# Shaping a Minibinder for a Tetratricopeptide Repeat Protein

Our target is a tetratricopeptide repeat protein, or possibly one domain of it. The site is a mostly helical surface where aromatic rings sit among histidines and charged side chains.

Target sequence: MNFTSFQQSISSSAPPSEASLYLQALWHDAKGDWDKAHVLIQDLPDQNAAWIHAYLHRKEGDNWNADYWYRRAGKKRPQQTLEEEWQSIASALLEEE

Starting binder, 82 residues: NEELYEGMTESEKKFYFMKKEFAEEYPDDYLEFLREKGFEGDPDEIIEEMDANEFDDLLKFAAERYPSVRKVRRAFLELLRQ

Backbone model:
Amino acid sequence: MNFTSFQQSISSSAPPSEASLYLQALWHDAKGDWDKAHVLIQDLPDQNAAWIHAYLHRKEGDNWNADYWYRRAGKKRPQQTLEEEWQSIASALLEEE
Amino acid sequence: NEELYEGMTESEKKFYFMKKEFAEEYPDDYLEFLREKGFEGDPDEIIEEMDANEFDDLLKFAAERYPSVRKVRRAFLELLRQ
């Protein structure tokens, strides 16, 4: 699955059946379901989950919490817009496949 | 101090108060941490500006001597997880 097909899947009623938990979190976030996105990754211990966790808290304006998770992801809070960061995360996850 | 809270999220207020309460309840461990880590300045100002990673380091430091601090750290990690 490439980024274009993943991004277009947001118009569907469910995430792609092959989507990882990380991609499912980004999918639900794009549908406006922040809580579902958060629940899917909040207990995962790896850097990809931490990056999504950080992004979700930045989106909610909770920058102190976001900065903790960015550090766990090996990153800093970006200058990108939220939409640009969403695309960066999704692209990075799809390249890891 | 209502003006201090303007613009803070609910979680940010909880973090702020958790830091202040910890420094008040464990003052000797807090001051020793500042000394060992080389913080300089007013301890009352340092705790207010301490970020989440620095505060977690403080809690781990104090928990080595006071097992009761592990409960505080679990509450803090839960605040971050939420």
């Amino acid at each position: 699955m490439n980024f274009t097909s993943f991004q277009q899947s947001i118009s569907s009623s469910a995430p792609p059946s092959e989507a990882s938990l990380y991609l499912q979190a980004l999918w639900h976030d794009a549908k406006g379901d922040w809580d579902k996105a958060h629940v899917l990754i909040q207990d995962l211990p790896d850097q990809n989950a931490a990056w999504i966790h950080a992004y979700l808290h930045r989106k909610e304006g909770d920058n102190w919490n976001a900065d903790y998770w960015y550090r766990r992801a090996g990153k800093k809070r970006p200058q990108q817009t939220l939409e640009e960061e969403w695309q960066s995360i999704a692209s990075a996850l799809l390249e890891e496949e | 101090n209502e003006e201090l809270y303007e613009g803070m999220t609910e979680s940010e207020k909880k973090f702020y108060f958790m830091k202040k309460e910890f420094a008040e309840e464990y003052p000797d461990d807090y001051l020793e941490f500042l000394r060992e880590k080389g913080f300089e300045g007013d301890p009352d100002e340092i705790i207010e500006e301490m970020d989440a990673n620095e505060f977690d380091d403080l809690l781990k430091f104090a928990a080595e001597r006071y097992p009761s601090v592990r409960k505080v750290r679990r509450a803090f990690l839960e605040l971050l997880r939420q």

The structures here are modeled, so read every effect on binding as a prediction rather than a measurement.

At the start, binder helices 2, 5 and 6 gather around target W64 and Y68, while the binder's C-terminal end reaches target H38, D43 and H53. Every replacement is in the binder, and each variant is built on and compared with the current lead, the best design so far.

## The end of helix 6

How does Y66→D with R81→N look for binding? Promising: predicted binding improves, and this becomes the current lead. Binder N81 gives up arginine's salt bridge to target D43 but still hydrogen-bonds to target H38 and H53, while binder L80 gains contacts with target H57 and W69. Loop position 66 has no steady target contact either way, yet we cannot credit one replacement alone.

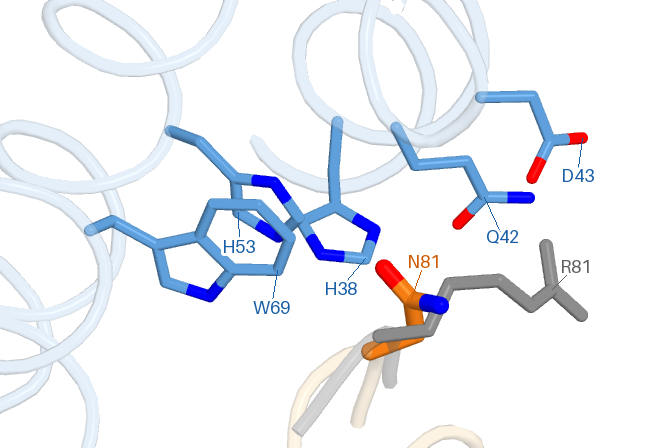
R81→N beside target H38, Q42, D43, H53 and W69, with the old side chain gray, the new one orange and target residues blue. The close-ups each come from a single predicted structure, whose polar contacts are dashed; the text counts only contacts that most of the models share.

Will the target be bound less tightly after L34→I and L80→A? Yes, far less tightly, the prediction says. Position 34, in helix 3, stays off the target. Alanine at 80 keeps backbone hydrogen bonds to target N65 and W69, but loses packing against both and the bond to target H57. That may contribute in this setting.

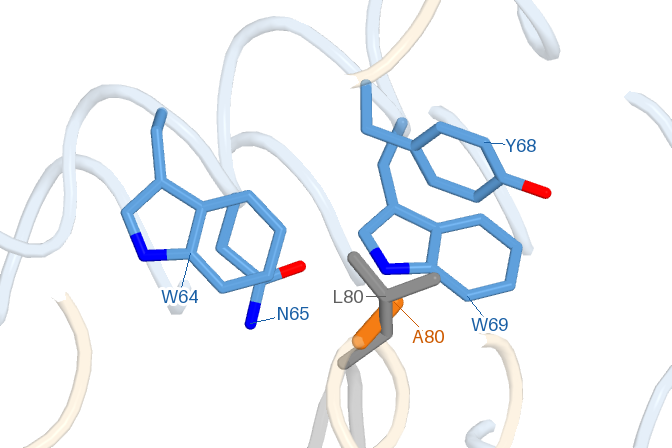
L80→A beside target W64, N65, Y68 and W69.

How would binding shift if the binder took on L80→A and N81→R? It would be expected to weaken. Arginine restores the salt bridge to target D43, but alanine sheds the same contacts as before, and binder N53 leaves target Y68. The bridge apparently cannot offset the other changes.

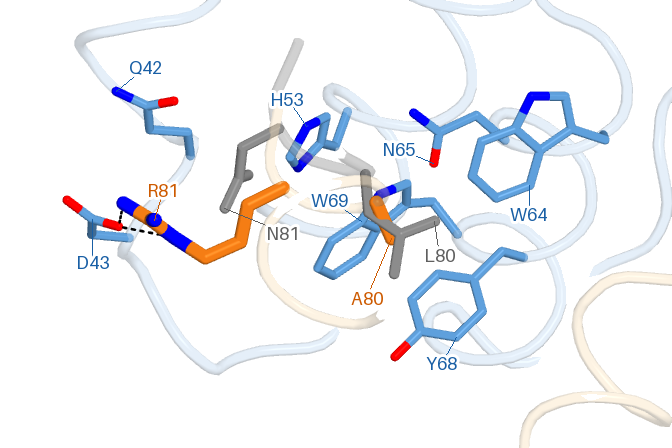
L80→A and N81→R with target residues including D43, H53, W64 and Y68.

## Helix 5 and the C-terminal end

How does A52→V with N81→R look? Encouraging: modeled binding improves, and both replacements enter the current lead. Valine, in helix 5, keeps alanine's contacts with target W64 and Y68 and also reaches target D67. Binder N53 now hydrogen-bonds to that aspartate's backbone, binder D57 forms a salt bridge with target R71, and binder R81 regains target D43. The branched side chain may seat helix 5 better, although its effect is not isolated.

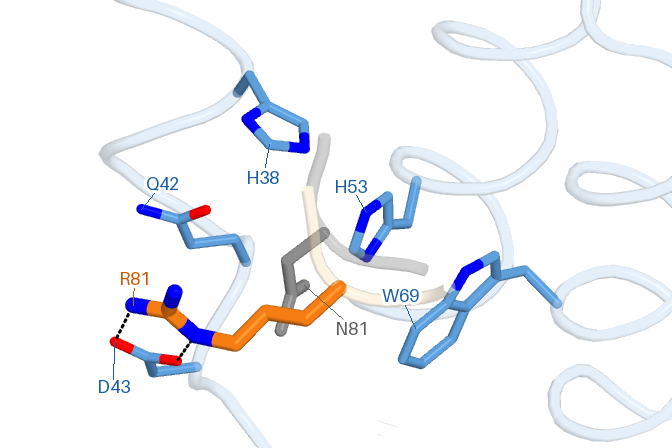
N81→R beside target H38, Q42, D43, H53 and W69.

Will the target be held less tightly after N53→S, R73→L and Q82→R? Yes, predicted binding falls sharply. In the current lead, binder N53 engages target D67 and R71, while binder Q82 only grazes target H38 and H57. The variant cannot be placed reliably on the target, so we have no new contacts to explain the loss.

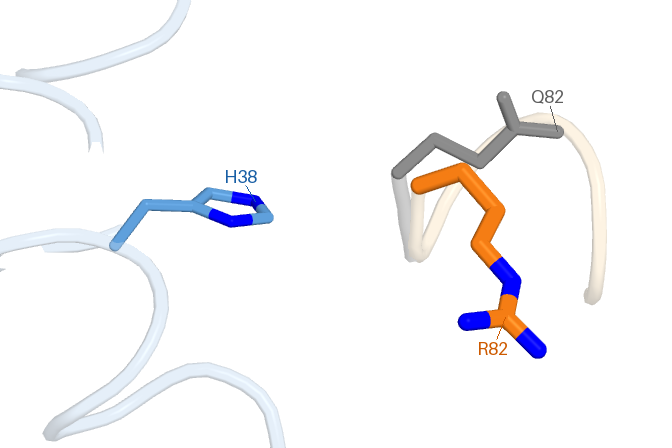
Q82→R with target H38.

## Helix 2 and target W64

How would binding respond to F15→M and Q82→N? It is predicted to weaken. Methionine still lies against target W64, but binder E12 loses that contact, and position 82 remains marginal. A flexible chain may fit the tryptophan less well than a flat aromatic ring does.

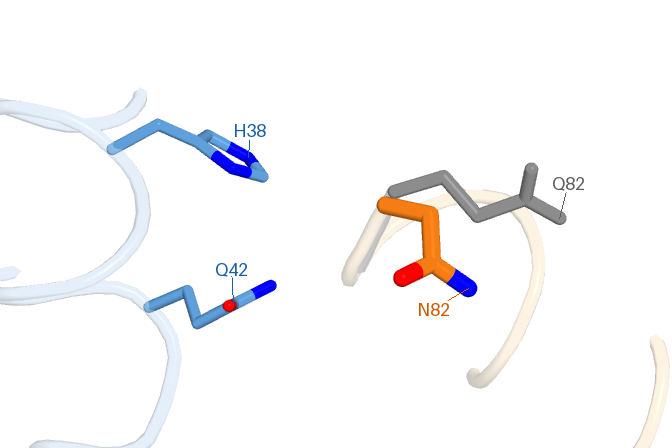
Q82→N with target H38 and Q42.

What are the prospects for E12→Y with F15→E? Poor; computed binding deteriorates. Tyrosine at 12 fails to keep glutamate's contact with target W64. Glutamate at 15 touches that tryptophan and hydrogen-bonds to it, but binder S11 loses its own bond to the ring and binder L79 its packing. A charge may be unwelcome in this largely nonpolar cluster.

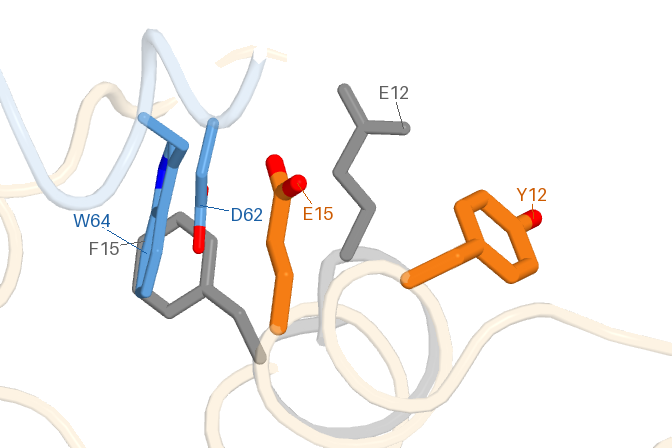
F15→E and E12→Y near target D62 and W64.

## Helix 5 and target D67 and R71

Will the grip loosen after K14→R, V52→A and D57→E? Yes, greatly, according to the prediction. Alanine no longer reaches target D67, and binder N53 loses its bond there. Glutamate at 57 keeps the negative charge but not the salt bridge to target R71, suggesting that geometry matters too. Position 14 makes no lasting contact in either form.

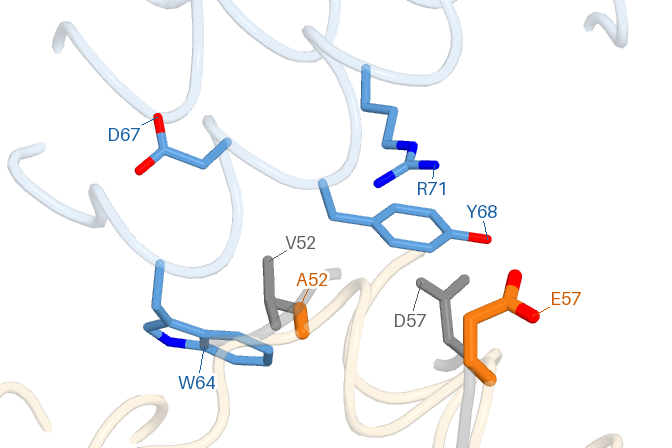
V52→A and D57→E beside target W64, D67, Y68 and R71.

Where would V52→G and K60→E take binding? It would be expected to weaken greatly. Replacing lysine removes a positive charge near target R71, which sounds helpful. But glycine, lacking a side chain, only skims target W64 and Y68, and the hydrogen bond to target D67 and salt bridge to target R71 both disappear. Glycine may also loosen the helix.

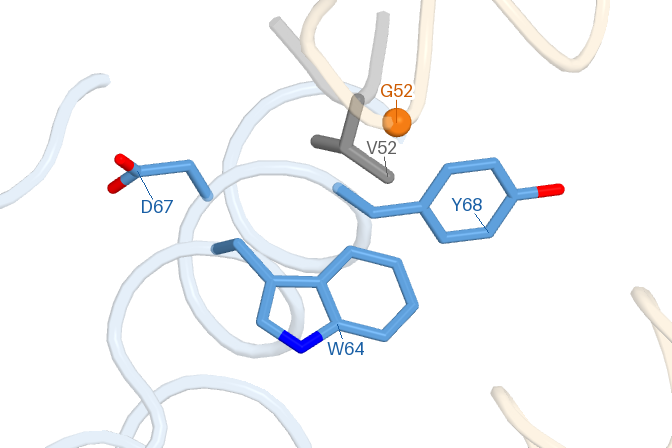
V52→G beside target W64, D67 and Y68.

## Helix 6 and the surrounding surface

How do S68→E, L77→I and L80→A look together? Favorable: predicted binding improves, and all three join the current lead. Binder position 68 stays off the target, and isoleucine at 77 touches target Y68 more lightly than leucine. Alanine at 80 stops packing against target W64 and N65 but keeps its backbone bonds. Meanwhile, binder M18 reaches target W64, and binder S11 and N53 gain backbone bonds to target W64 and R71, respectively. Since L80→A also appears in two losing variants, its effect probably depends on its surroundings.

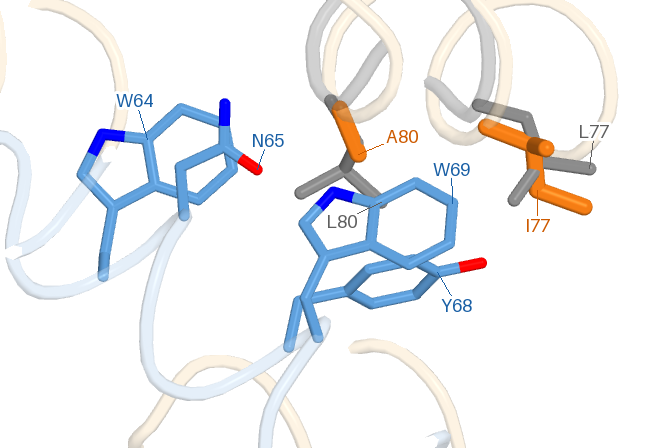
L80→A and L77→I beside target W64, N65, Y68 and W69.

Will the target be bound less tightly after E6→R and K37→Q? No, about equally tightly in the model, and the current lead stays. These positions, in helices 1 and 3, make no steady target contact before or after, which plausibly explains why their charges matter little.

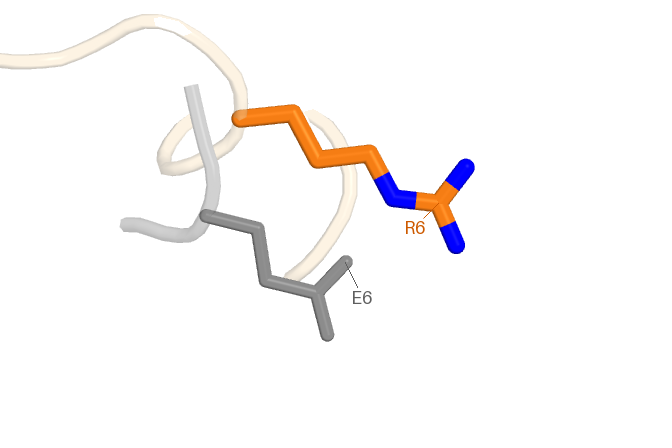
E6→R, with the old binder laid onto the new pose and no target residue near enough to draw.

How would binding shift with N53→W and A80→V? The prediction is that it weakens. Tryptophan keeps asparagine's hydrogen bonds and adds packing against target D67, while valine adds target W64 and N65. Binder M18, however, loses target W64. The extra bulk may disturb the fit, but the contacts give no clear explanation.

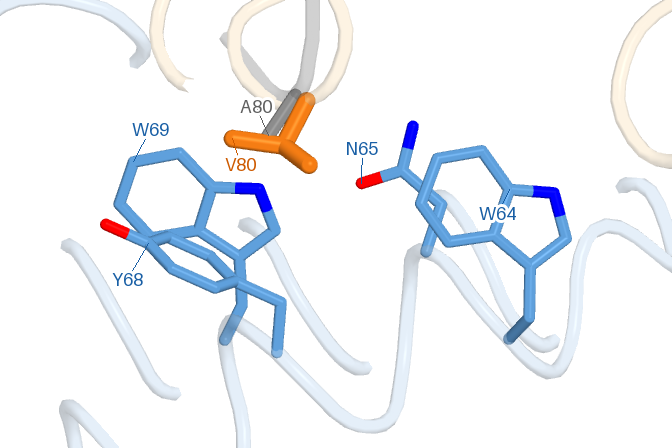
A80→V beside target W64, N65, Y68 and W69.

What is the outlook for F76→A with R81→K? Very poor; modeled binding deteriorates steeply. Lysine preserves the salt bridge to target D43 and the backbone bonds to target H38 and H53. Alanine loses phenylalanine's contact with target Y68, and binder M18 and Q82 lose contacts too. The missing ring is the likelier cause, though lysine is never tested alone.

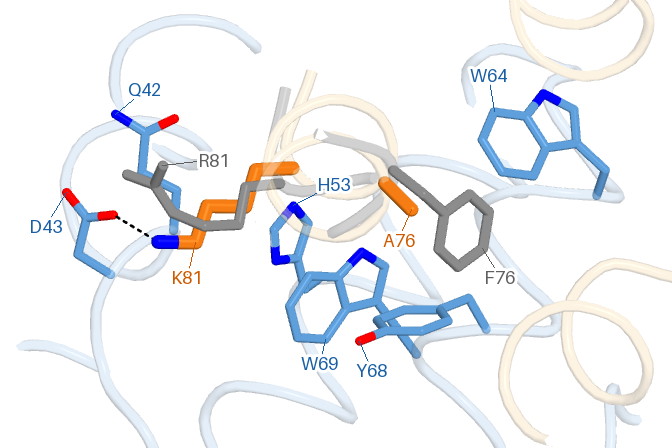
R81→K and F76→A with target Q42, D43, H53, W64, Y68 and W69.

## Around target W64 and Y68

Will the hold slacken after V52→A, R70→K and I77→L? Yes, the computed loss is large. Leucine rests more fully against target Y68, and position 70 stays clear of the target. Alanine again falls short of target D67, and binder M18 leaves target W64. Shrinking position 52 is a recurring suspect.

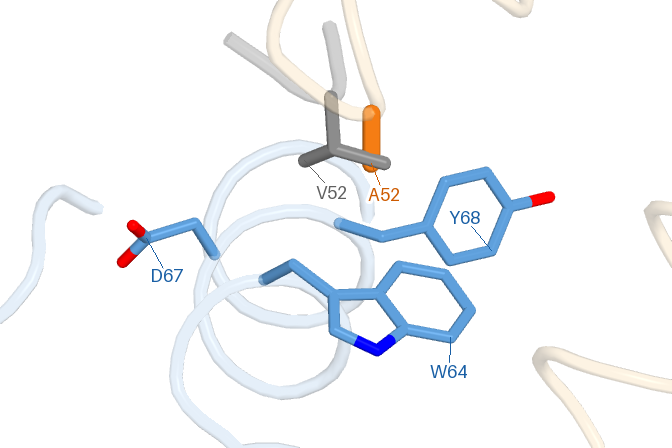
V52→A beside target W64, D67 and Y68.

What would M18→I and F76→L do to binding? It is expected to become much weaker. Methionine's contact with target W64 and phenylalanine's with target Y68 both vanish, as do the backbone bonds from binder R81 to target H53 and binder Q82 to target H38. Both new residues are hydrophobic, so reach and shape seem to count.

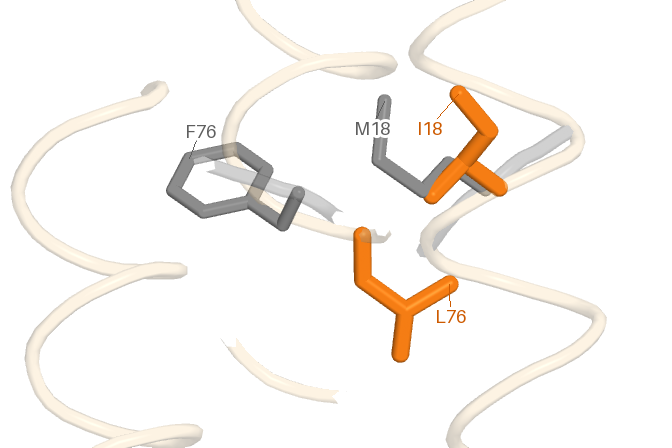
F76→L and M18→I, with the old binder laid onto the new pose and no target residue near enough to draw.

## The polar edges

How does V52→R with N53→L look? Bleak: predicted binding is far worse. The variant has no dependable modeled position, so its contacts are unknown. We can only infer that a long, charged arginine may not fit valine's place against target W64 and Y68, or that leucine suits the polar edge at target D67 and R71 poorly.

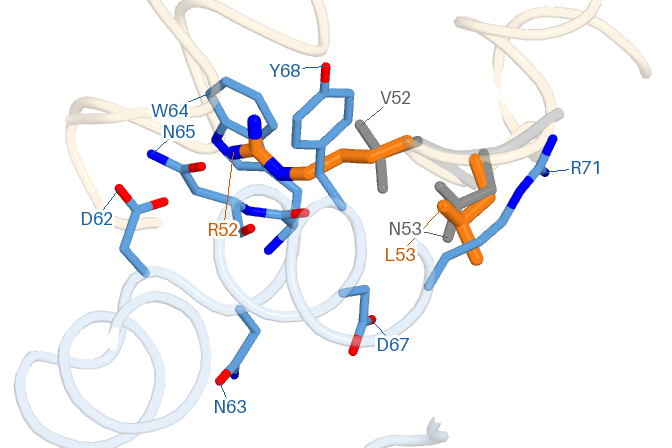
N53→L and V52→R, laid onto the earlier design's pose, with target residues including W64, D67, Y68 and R71.

Will the target be bound less tightly after N53→D and R81→N? Yes, much less tightly by prediction, again without a trustworthy pose. Aspartate would bring negative charge near target D67, and asparagine cannot form arginine's salt bridge with target D43. Because R81→N belongs to an earlier improvement, suspicion leans toward position 53, without proof.

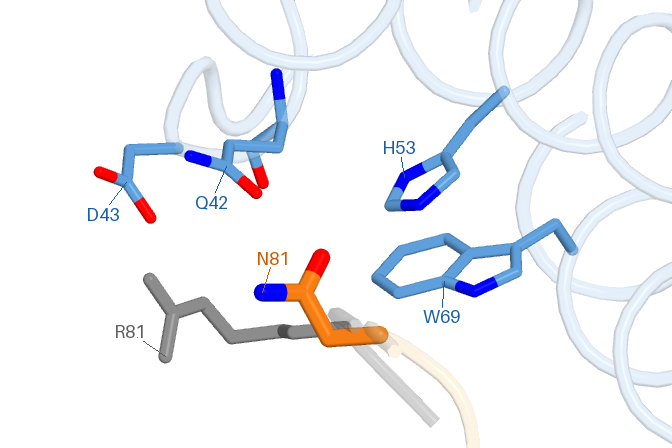
R81→N with target Q42, D43, H53 and W69.

## What this target wants

The best design overall carries A52→V, Y66→D, S68→E, L77→I and L80→A, with arginine back at 81. Its predicted binding is far better than the starting design's, and its interface is modeled with confidence.

Its sequence: NEELYEGMTESEKKFYFMKKEFAEEYPDDYLEFLREKGFEGDPDEIIEEMDVNEFDDLLKFAAERDPEVRKVRRAFIELARQ

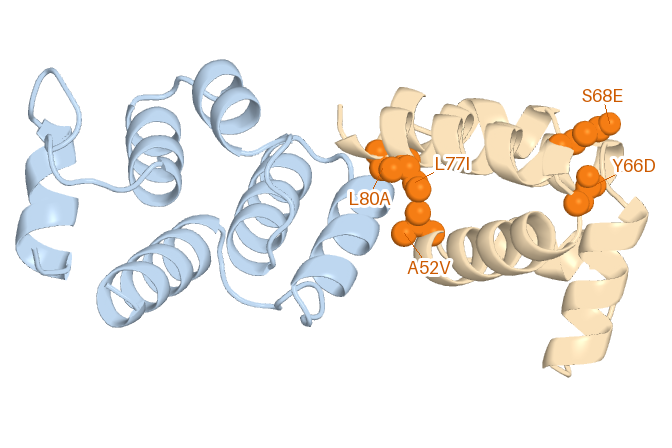
The whole final complex, with the target pale blue, the binder pale orange and side chains that differ from the start as orange spheres.

Every variant combines replacements, so lessons about single positions remain inferences. The predictions favor a closely fitted hydrophobic cradle: binder F15, M18 and L79 against target W64, an aromatic F76 against target Y68, and a compact, branched V52 touching both.

Around that cradle, they favor polar anchors. Binder S11 hydrogen-bonds to target D62 and W64, a neutral binder N53 meets target D67 and R71, and binder D57 pairs with target R71. The backbone of binder positions 80 to 82 bonds to target N65, W69, H38 and H53, while binder R81 adds a salt bridge to target D43. Alanine serves at 80 in the final setting, but is no general improvement.

The predictions argue against shrinking or charging binder position 52, removing the rings at 15 and 76, and trading the asparagine at 53 for something smaller, bulkier or acidic. They also advise caution with conservative swaps such as M18→I and D57→E, where similar chemistry does not preserve the contact.